Fitting a helical minibinder to a DUF2007 domain

The surface to be covered lay on a DUF2007 domain-containing protein from Chloroflexota. It comprised helices bearing tryptophan, methionine, tyrosine and several polar residues, together with a neighboring loop and the end of the chain.

Target sequence: MDELKWELLTEIQGRWEADIIKAMLASNGIDSELFQESVGALYPTSLDMLGRVQIFVPKEHTEIAKKLMKEYNESPE

Starting minibinder, 75 residues long: MSSSHQIQQLIQHINILIEKIRILLRALNVLRKRKKSGSLSEPMEKFEEELEKIPEELAQELEKIIEKLDKIIKQ

Predicted complex (target, then binder):
């Protein structure tokens, strides 16, 4: 990851939720990159809720992405 | 595989599906709010429409798992 152009937005538990957030960001015109620990990659079906996934966005979109993430975190369960 | 192991595996699948549905509904809530305010572009509206189909698909999978559990318990 090029640390000069990308900023960590958040860490999410599990690839399913991370993929949903990536798609939501993309639908708002925000690129994102996911970095997942190897444990989750070894057990994708039964353990997709266990691995931590880091979501990175371009620094120019960080403020908008943070607002979207705040809105997402306040949504009902 | 024993009935106890089958039941445990099915219960794990149920919990996973419920969590996936919960997460998806959180994302849909954000997109639905933006759609109501008119702040979604046409591609994003199409994306929201596709996401609307997934919770029903997962709920149908959940019903099939519950039917399998019912058969195991009744035998």
């Amino acid at each position: 990851m090029d640390e000069l152009k990308w900023e960590l937005l958040t860490e999410i538990q599990g690839r399913w939720e991370a993929d949903i957030i990536k798609a939501m960001l993309a639908s708002n015109g925000i690129d994102s990159e996911l970095f997942q620990e190897s444990v989750g990659a070894l057990y994708p079906t039964s353990l997709d809720m266990l691995g931590r996934v880091q979501i990175f966005v371009p620094k120019e979109h960080t403020e908008i992405a943070k607002k979207l993430m705040k809105e997402y975190n306040e949504s009902p369960e | 595989m024993s009935s106890s192991h089958q039941i445990q595996q099915l219960i794990q699948h149920i919990n996973i599906l419920i969590e996936k549905i919960r997460i998806l509904l959180r994302a849909l809530n954000v997109l639905r709010k933006r759609k109501k305010s008119g702040s979604l572009s046409e591609p994003m509206e199409k994306f929201e429409e596709e996401l609307e189909k997934i919770p029903e698909e997962l709920a149908q999978e959940l019903e099939k798992i519950i039917e399998k559990l019912d058969k195991i318990i009744k035998q």

All structures and binding effects described here were predicted by computation, and none is an experimental finding. Each round edited the best design so far, called the baseline.

Round 1 made the edit Arg26Ile in the binder's first helix. The starting design had no reliable placement on the target, so the arginine had no assignable partners. Relative to the baseline, the edit weakened the predicted association. The variant could not be placed reliably either, leaving the loss unexplained.

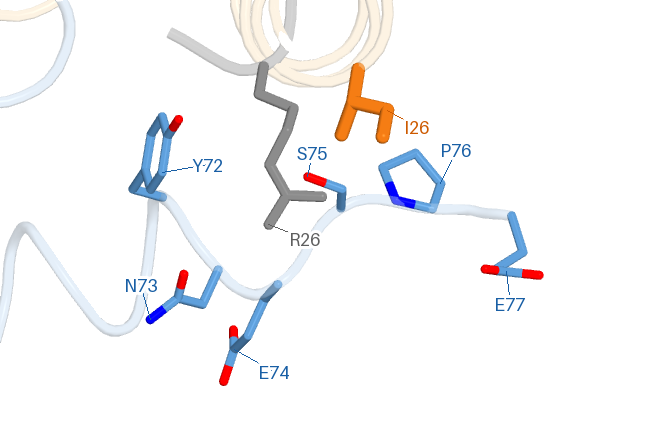
Binder edit Arg26Ile, with the old side chain gray, the new one orange and target residues Tyr72 through Glu77 blue. These views use one predicted model apiece and draw its polar contacts as dashes; a bond that most other predictions lack is treated as absent in the text.

Round 2 tried Ile23Tyr, one turn earlier in the helix, where contacts were equally uncertain. Introducing the aromatic ring decreased the predicted affinity. No dependable binding mode emerged to show why.

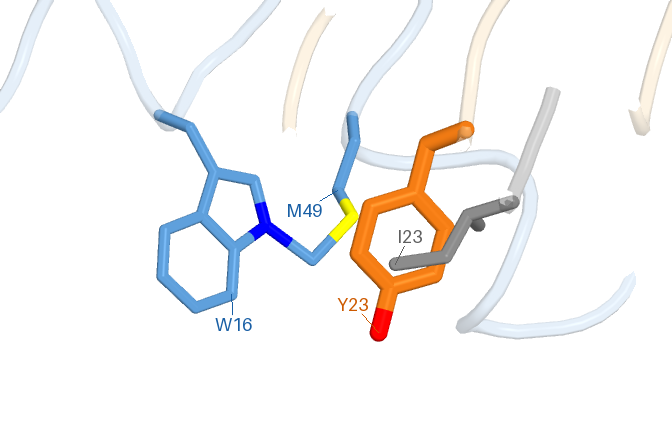
Ile23Tyr with target Trp16 and Met49, the old binder laid onto the new pose.

Round 3 tested Ile23Thr, which kept the branched shape in a smaller, more polar residue. The model suggested lower affinity than before, and the binder's position remained unsettled.

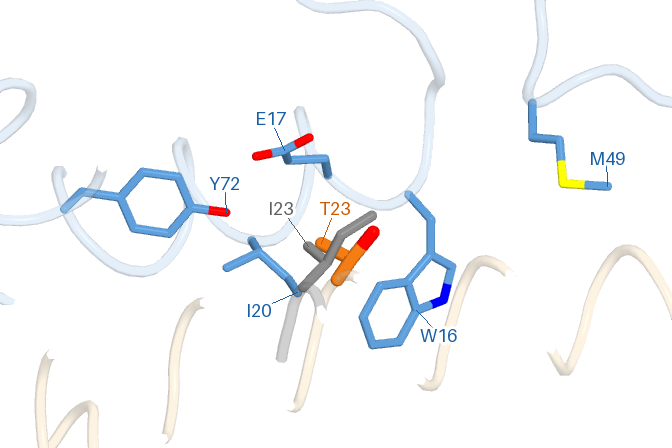
Ile23Thr with target Trp16, Glu17, Ile20, Met49 and Tyr72.

Round 4 exchanged the same isoleucine for its isomer through Ile23Leu. The computed association was weaker than the baseline's, again without a trustworthy complex to interpret.

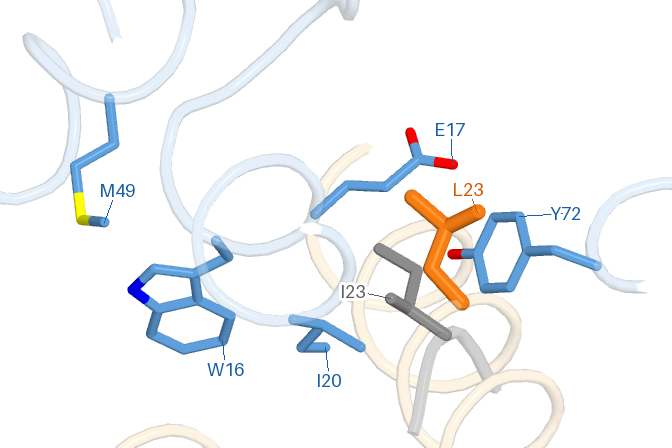
Ile23Leu with target Trp16, Glu17, Ile20, Met49 and Tyr72.

Round 5 placed a negative charge there with Ile23Asp. Introducing it decreased the predicted affinity. Aspartate is a poor helix former, which may have contributed, but no contacts could be assigned.

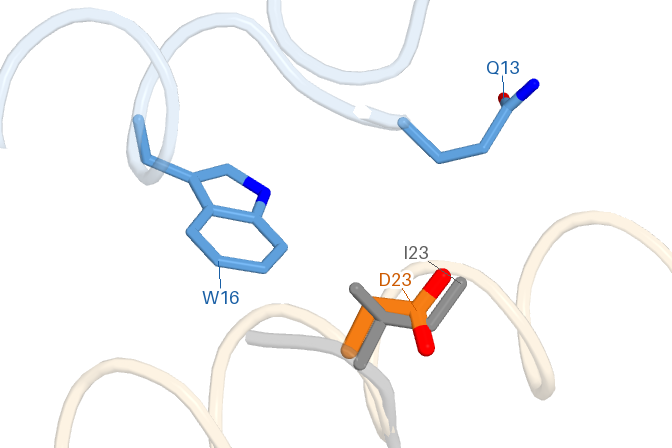
Ile23Asp with target Gln13 and Trp16, the old binder superposed on the new pose.

Round 6 supplied the opposite charge with Ile23Lys. The model put affinity lower than before and still found no convincing placement. The starting sequence remained the baseline.

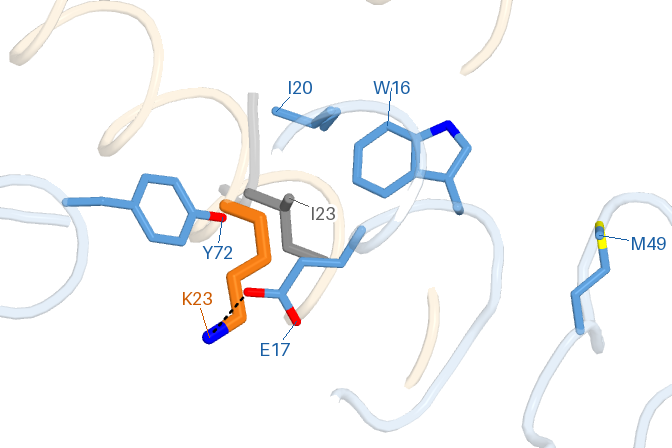
Ile23Lys with target Trp16, Glu17, Ile20, Met49 and Tyr72.

Round 7 combined His13Glu and Leu25Asn, at first-helix positions with no established partners. Together they greatly strengthened the predicted association, and both entered the baseline. The binder now adopted a defined pose, with Asn25 against target Glu77 and Glu13 making no lasting target contact. A polar amide plausibly suited the target's acidic end better than leucine, but Glu13 could have acted indirectly, so neither edit could be credited alone.

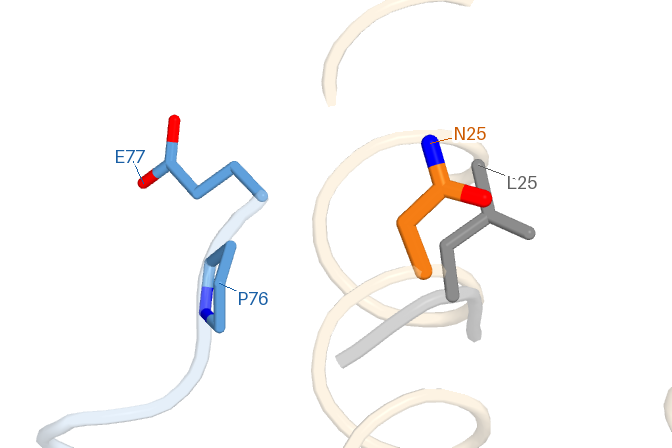
Leu25Asn with target Pro76 and Glu77.

Round 8 shortened the residue resting on target Glu77 through Asn25Ser. This left the predicted affinity essentially unchanged, and Asn25 stayed. Serine only grazed target Pro76. Binder Leu24 left target Trp16, Arg26 lost its salt bridge to target Glu77, and Asn29 lost its hydrogen bond to the backbone of target Pro76. The contacts did not explain why these losses cost so little.

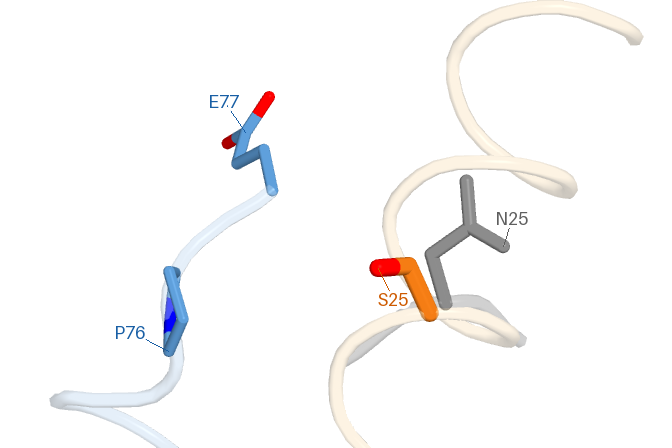
Asn25Ser with target Pro76 and Glu77.

Round 9 repeated Ile23Leu on the current baseline, where the isoleucine lay against target Trp16 and Glu17. The model suggested far lower affinity, and the edit was dropped. Leucine kept Glu17 but lost Trp16, as did binder Leu24. Binder Arg26 traded its contacts with target Ser75 and Glu77 for hydrogen bonds to the backbone of target Tyr72 and Asn73. Isoleucine's particular shape probably fitted the tryptophan, so that even moving a branch disturbed the surrounding interface.

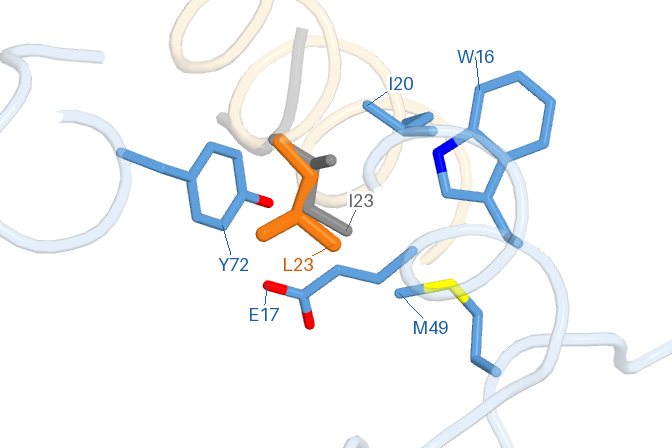
Ile23Leu among target Trp16, Glu17, Ile20, Met49 and Tyr72.

Round 10 applied Asn29Lys to a first-helix residue that touched target Pro76 and hydrogen-bonded to its backbone. Relative to the baseline, the modelled association weakened, so Asn29 remained. Lysine preserved both interactions and also reached target Ser75, but binder Arg26 lost Ser75 and binder Asn25 lost target Glu77. The longer side chain may have displaced its neighbors along the target's tail.

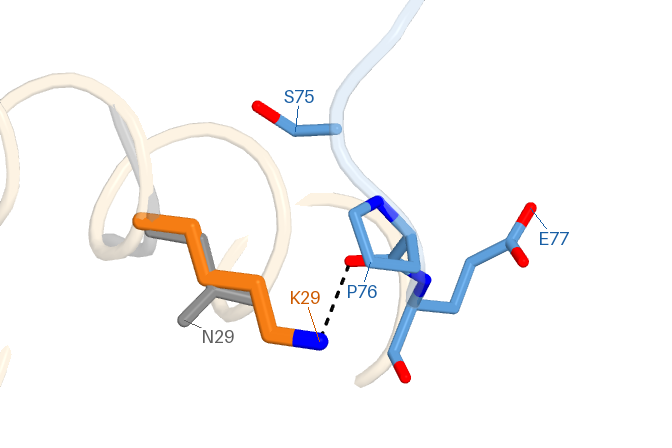
Asn29Lys with target Ser75, Pro76 and Glu77.

Round 11 made Arg34Met near the end of the first helix. The arginine had formed a salt bridge with target Glu71 and a hydrogen bond with target Asn28. Introducing methionine sharply decreased the predicted affinity, and the edit was discarded. The binder no longer had a dependable pose. Methionine is long but uncharged, so the likely cause was the loss of a polar anchor.

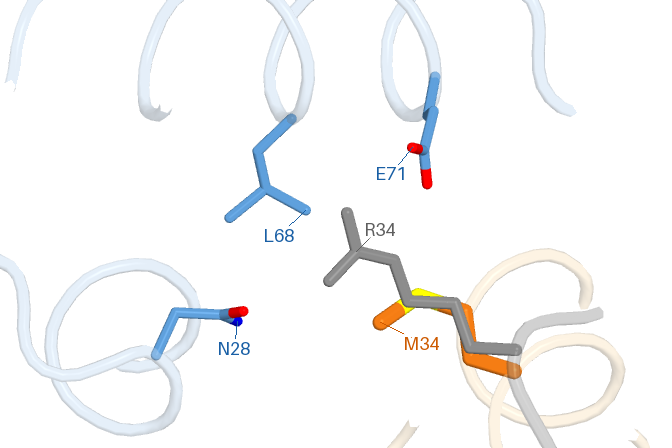
Arg34Met with target Asn28, Leu68 and Glu71, the variant laid onto the earlier design's pose.

Round 12 used Ile16Val to trim a first-helix residue that only brushed target Met49. The model left affinity about where it was, and isoleucine was retained. Valine made no persistent target contact, suggesting that isoleucine's glancing touch had contributed little.

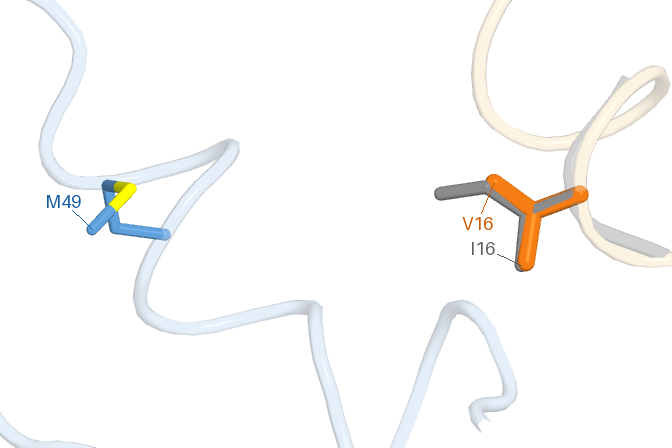
Ile16Val with target Met49.

Round 13 paired Leu24Met with Arg34Asn. The leucine had rested on target Trp16, while the arginine engaged target Asn28 and Glu71. The pair weakened the predicted association, and neither was kept. Binder Met24 reached target Ile20 as well as Trp16, while Asn34 held only a hydrogen bond to Glu71. Binder Arg26 and Asn29 gained hydrogen bonds to the target's Tyr72 backbone and Ser75, respectively, and binder Leu31 replaced Phe47 against the target's own Met24. Losing the salt bridge may have outweighed these gains, consistent with round 11, although the two edits were not separated.

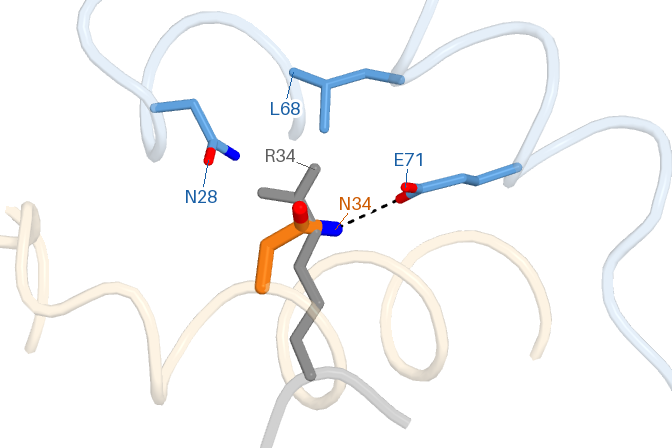
Arg34Asn with target Asn28, Leu68 and Glu71.

Round 14 made Val30Met, where the first helix met target Met24, Glu71 and Tyr72. Introducing methionine increased the predicted affinity, and it joined the baseline. It touched the same residues, but its longer, flexible chain probably filled the space among them more fully. Binder Arg26 also settled against target Glu77. Arg34 gave up its hydrogen bond to target Asn28, suggesting that its salt bridge was the more important interaction.

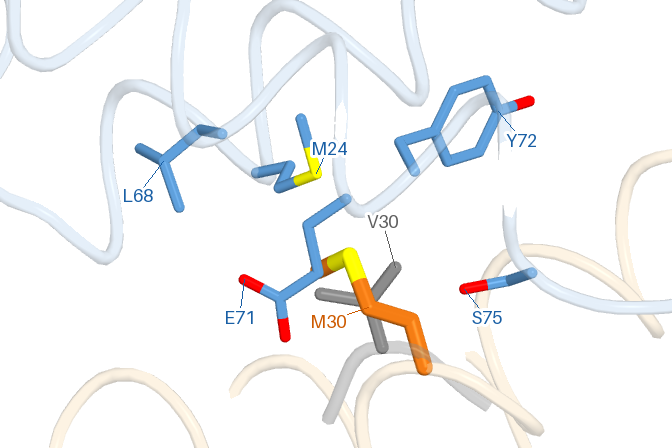
Val30Met with target Met24, Leu68, Glu71, Tyr72 and Ser75.

Round 15 applied Arg22Phe to a first-helix residue lying against target Glu77. The model suggested much lower affinity than before, and arginine stayed. Phenylalanine found no stable partner, binder Asn25 lost Glu77, and binder Lys20 lost both its salt bridge to target Asp48 and its contact with target Met49. Although Arg22 had formed no salt bridge, its positive charge probably helped hold the helix along this acidic surface.

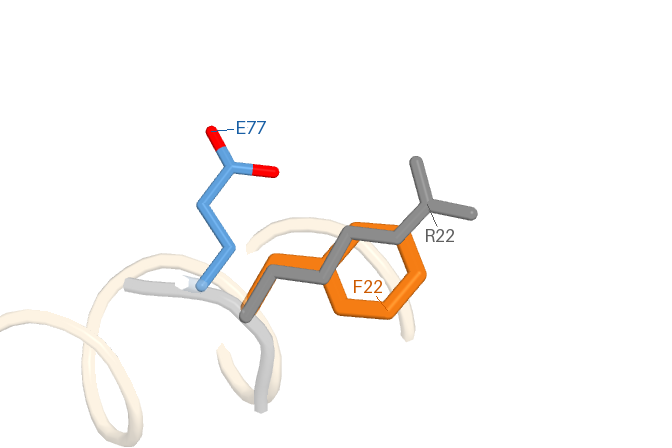
Arg22Phe with target Glu77.

Round 16 made Pro43Tyr in the second helix, where proline sat on target Ser27. Relative to the baseline, the computed association hardly altered, and proline was kept. Tyrosine merely skimmed target Ser27 and Asn28. Binder Met44 lost both of those residues, Phe47 exchanged Ser27 for target Ile20, and Ile54 gained target Trp16 and Ile20. The helix apparently traded contacts in one place for comparable ones in another.

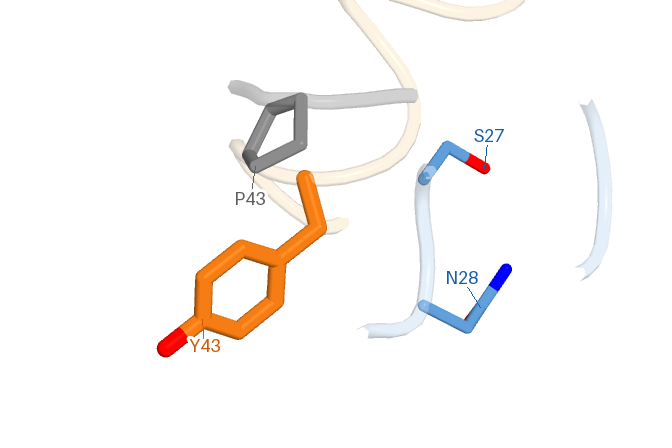
Pro43Tyr with target Ser27 and Asn28.

Round 17 tested Phe47Leu, removing a second-helix ring that covered target Ala23, Met24 and Ser27. Introducing leucine left the predicted affinity about the same, so the baseline stood. Leucine retained Ala23 and Met24, and binder Arg26 gained a hydrogen bond to the backbone of target Ser75. Nonpolar cover seemed sufficient here without an aromatic ring.

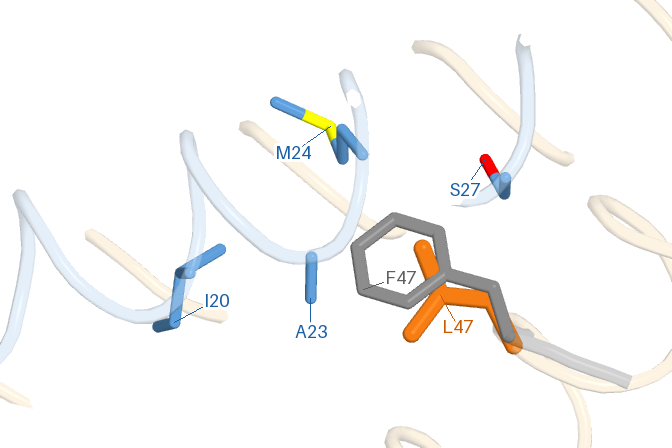
Phe47Leu with target Ile20, Ala23, Met24 and Ser27.

Round 18 made Ile16Asn, replacing the isoleucine that lightly touched target Met49. The model suggested higher affinity than before, and the edit was kept. Asparagine lay more firmly against Met49. Since valine had made little difference, the gain may have come from the amide's shape and polarity beside this loop rather than from simply removing bulk.

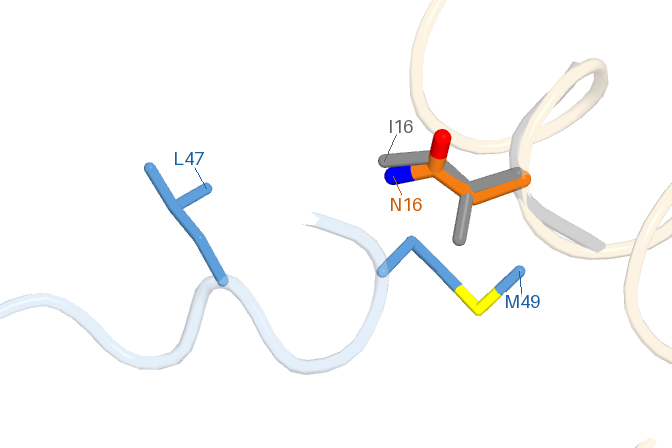
Ile16Asn with target Leu47 and Met49.

The best design overall thus carried His13Glu, Ile16Asn, Leu25Asn and Val30Met. It had a confidently modelled interface and was predicted to bind far better than the starting design.

Final sequence: MSSSHQIQQLIQEINNLIEKIRILNRALNMLRKRKKSGSLSEPMEKFEEELEKIPEELAQELEKIIEKLDKIIKQ

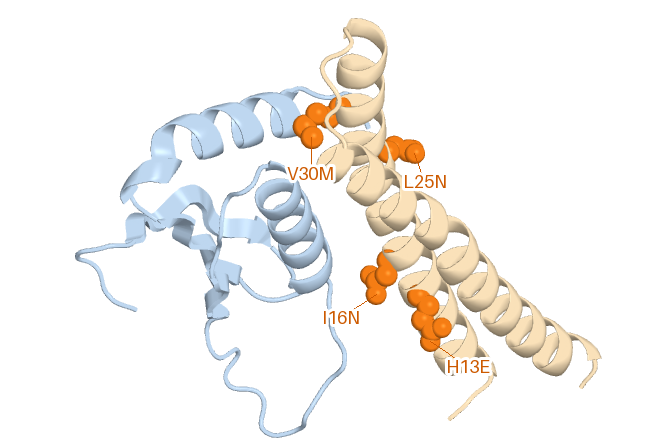
The final complex, with the target pale blue, the binder pale orange and side chains that differ from the start as orange spheres.

The predictions favored a binder whose first helix surrounded a nonpolar center with positive charges facing the target's acidic residues. Binder Arg34 paired with target Glu71 and Arg22 lay against target Glu77, and a nonpolar replacement at either position brought a large predicted loss. Binder Lys20 paired with target Asp48, and Arg26 with target Glu17 and Glu77, although neither was edited in a defined pose. In the center, the model preferred isoleucine at binder position 23, against target Trp16, and methionine at position 30, among target Met24, Glu71 and Tyr72.

At the edges, the predictions favored small polar side chains: asparagine at binder position 16 beside target Met49, and asparagine at 29 and asparagine or serine at 25 along the target's tail. The second helix, which contributed Pro43, Met44, Phe47 and Ile54, tolerated tyrosine at 43 or leucine at 47 without predicted gain. The changes to avoid, according to the model, were removing the charge at 22 or 34, lengthening position 29 to lysine, and replacing Ile23, even with a residue as similar as leucine.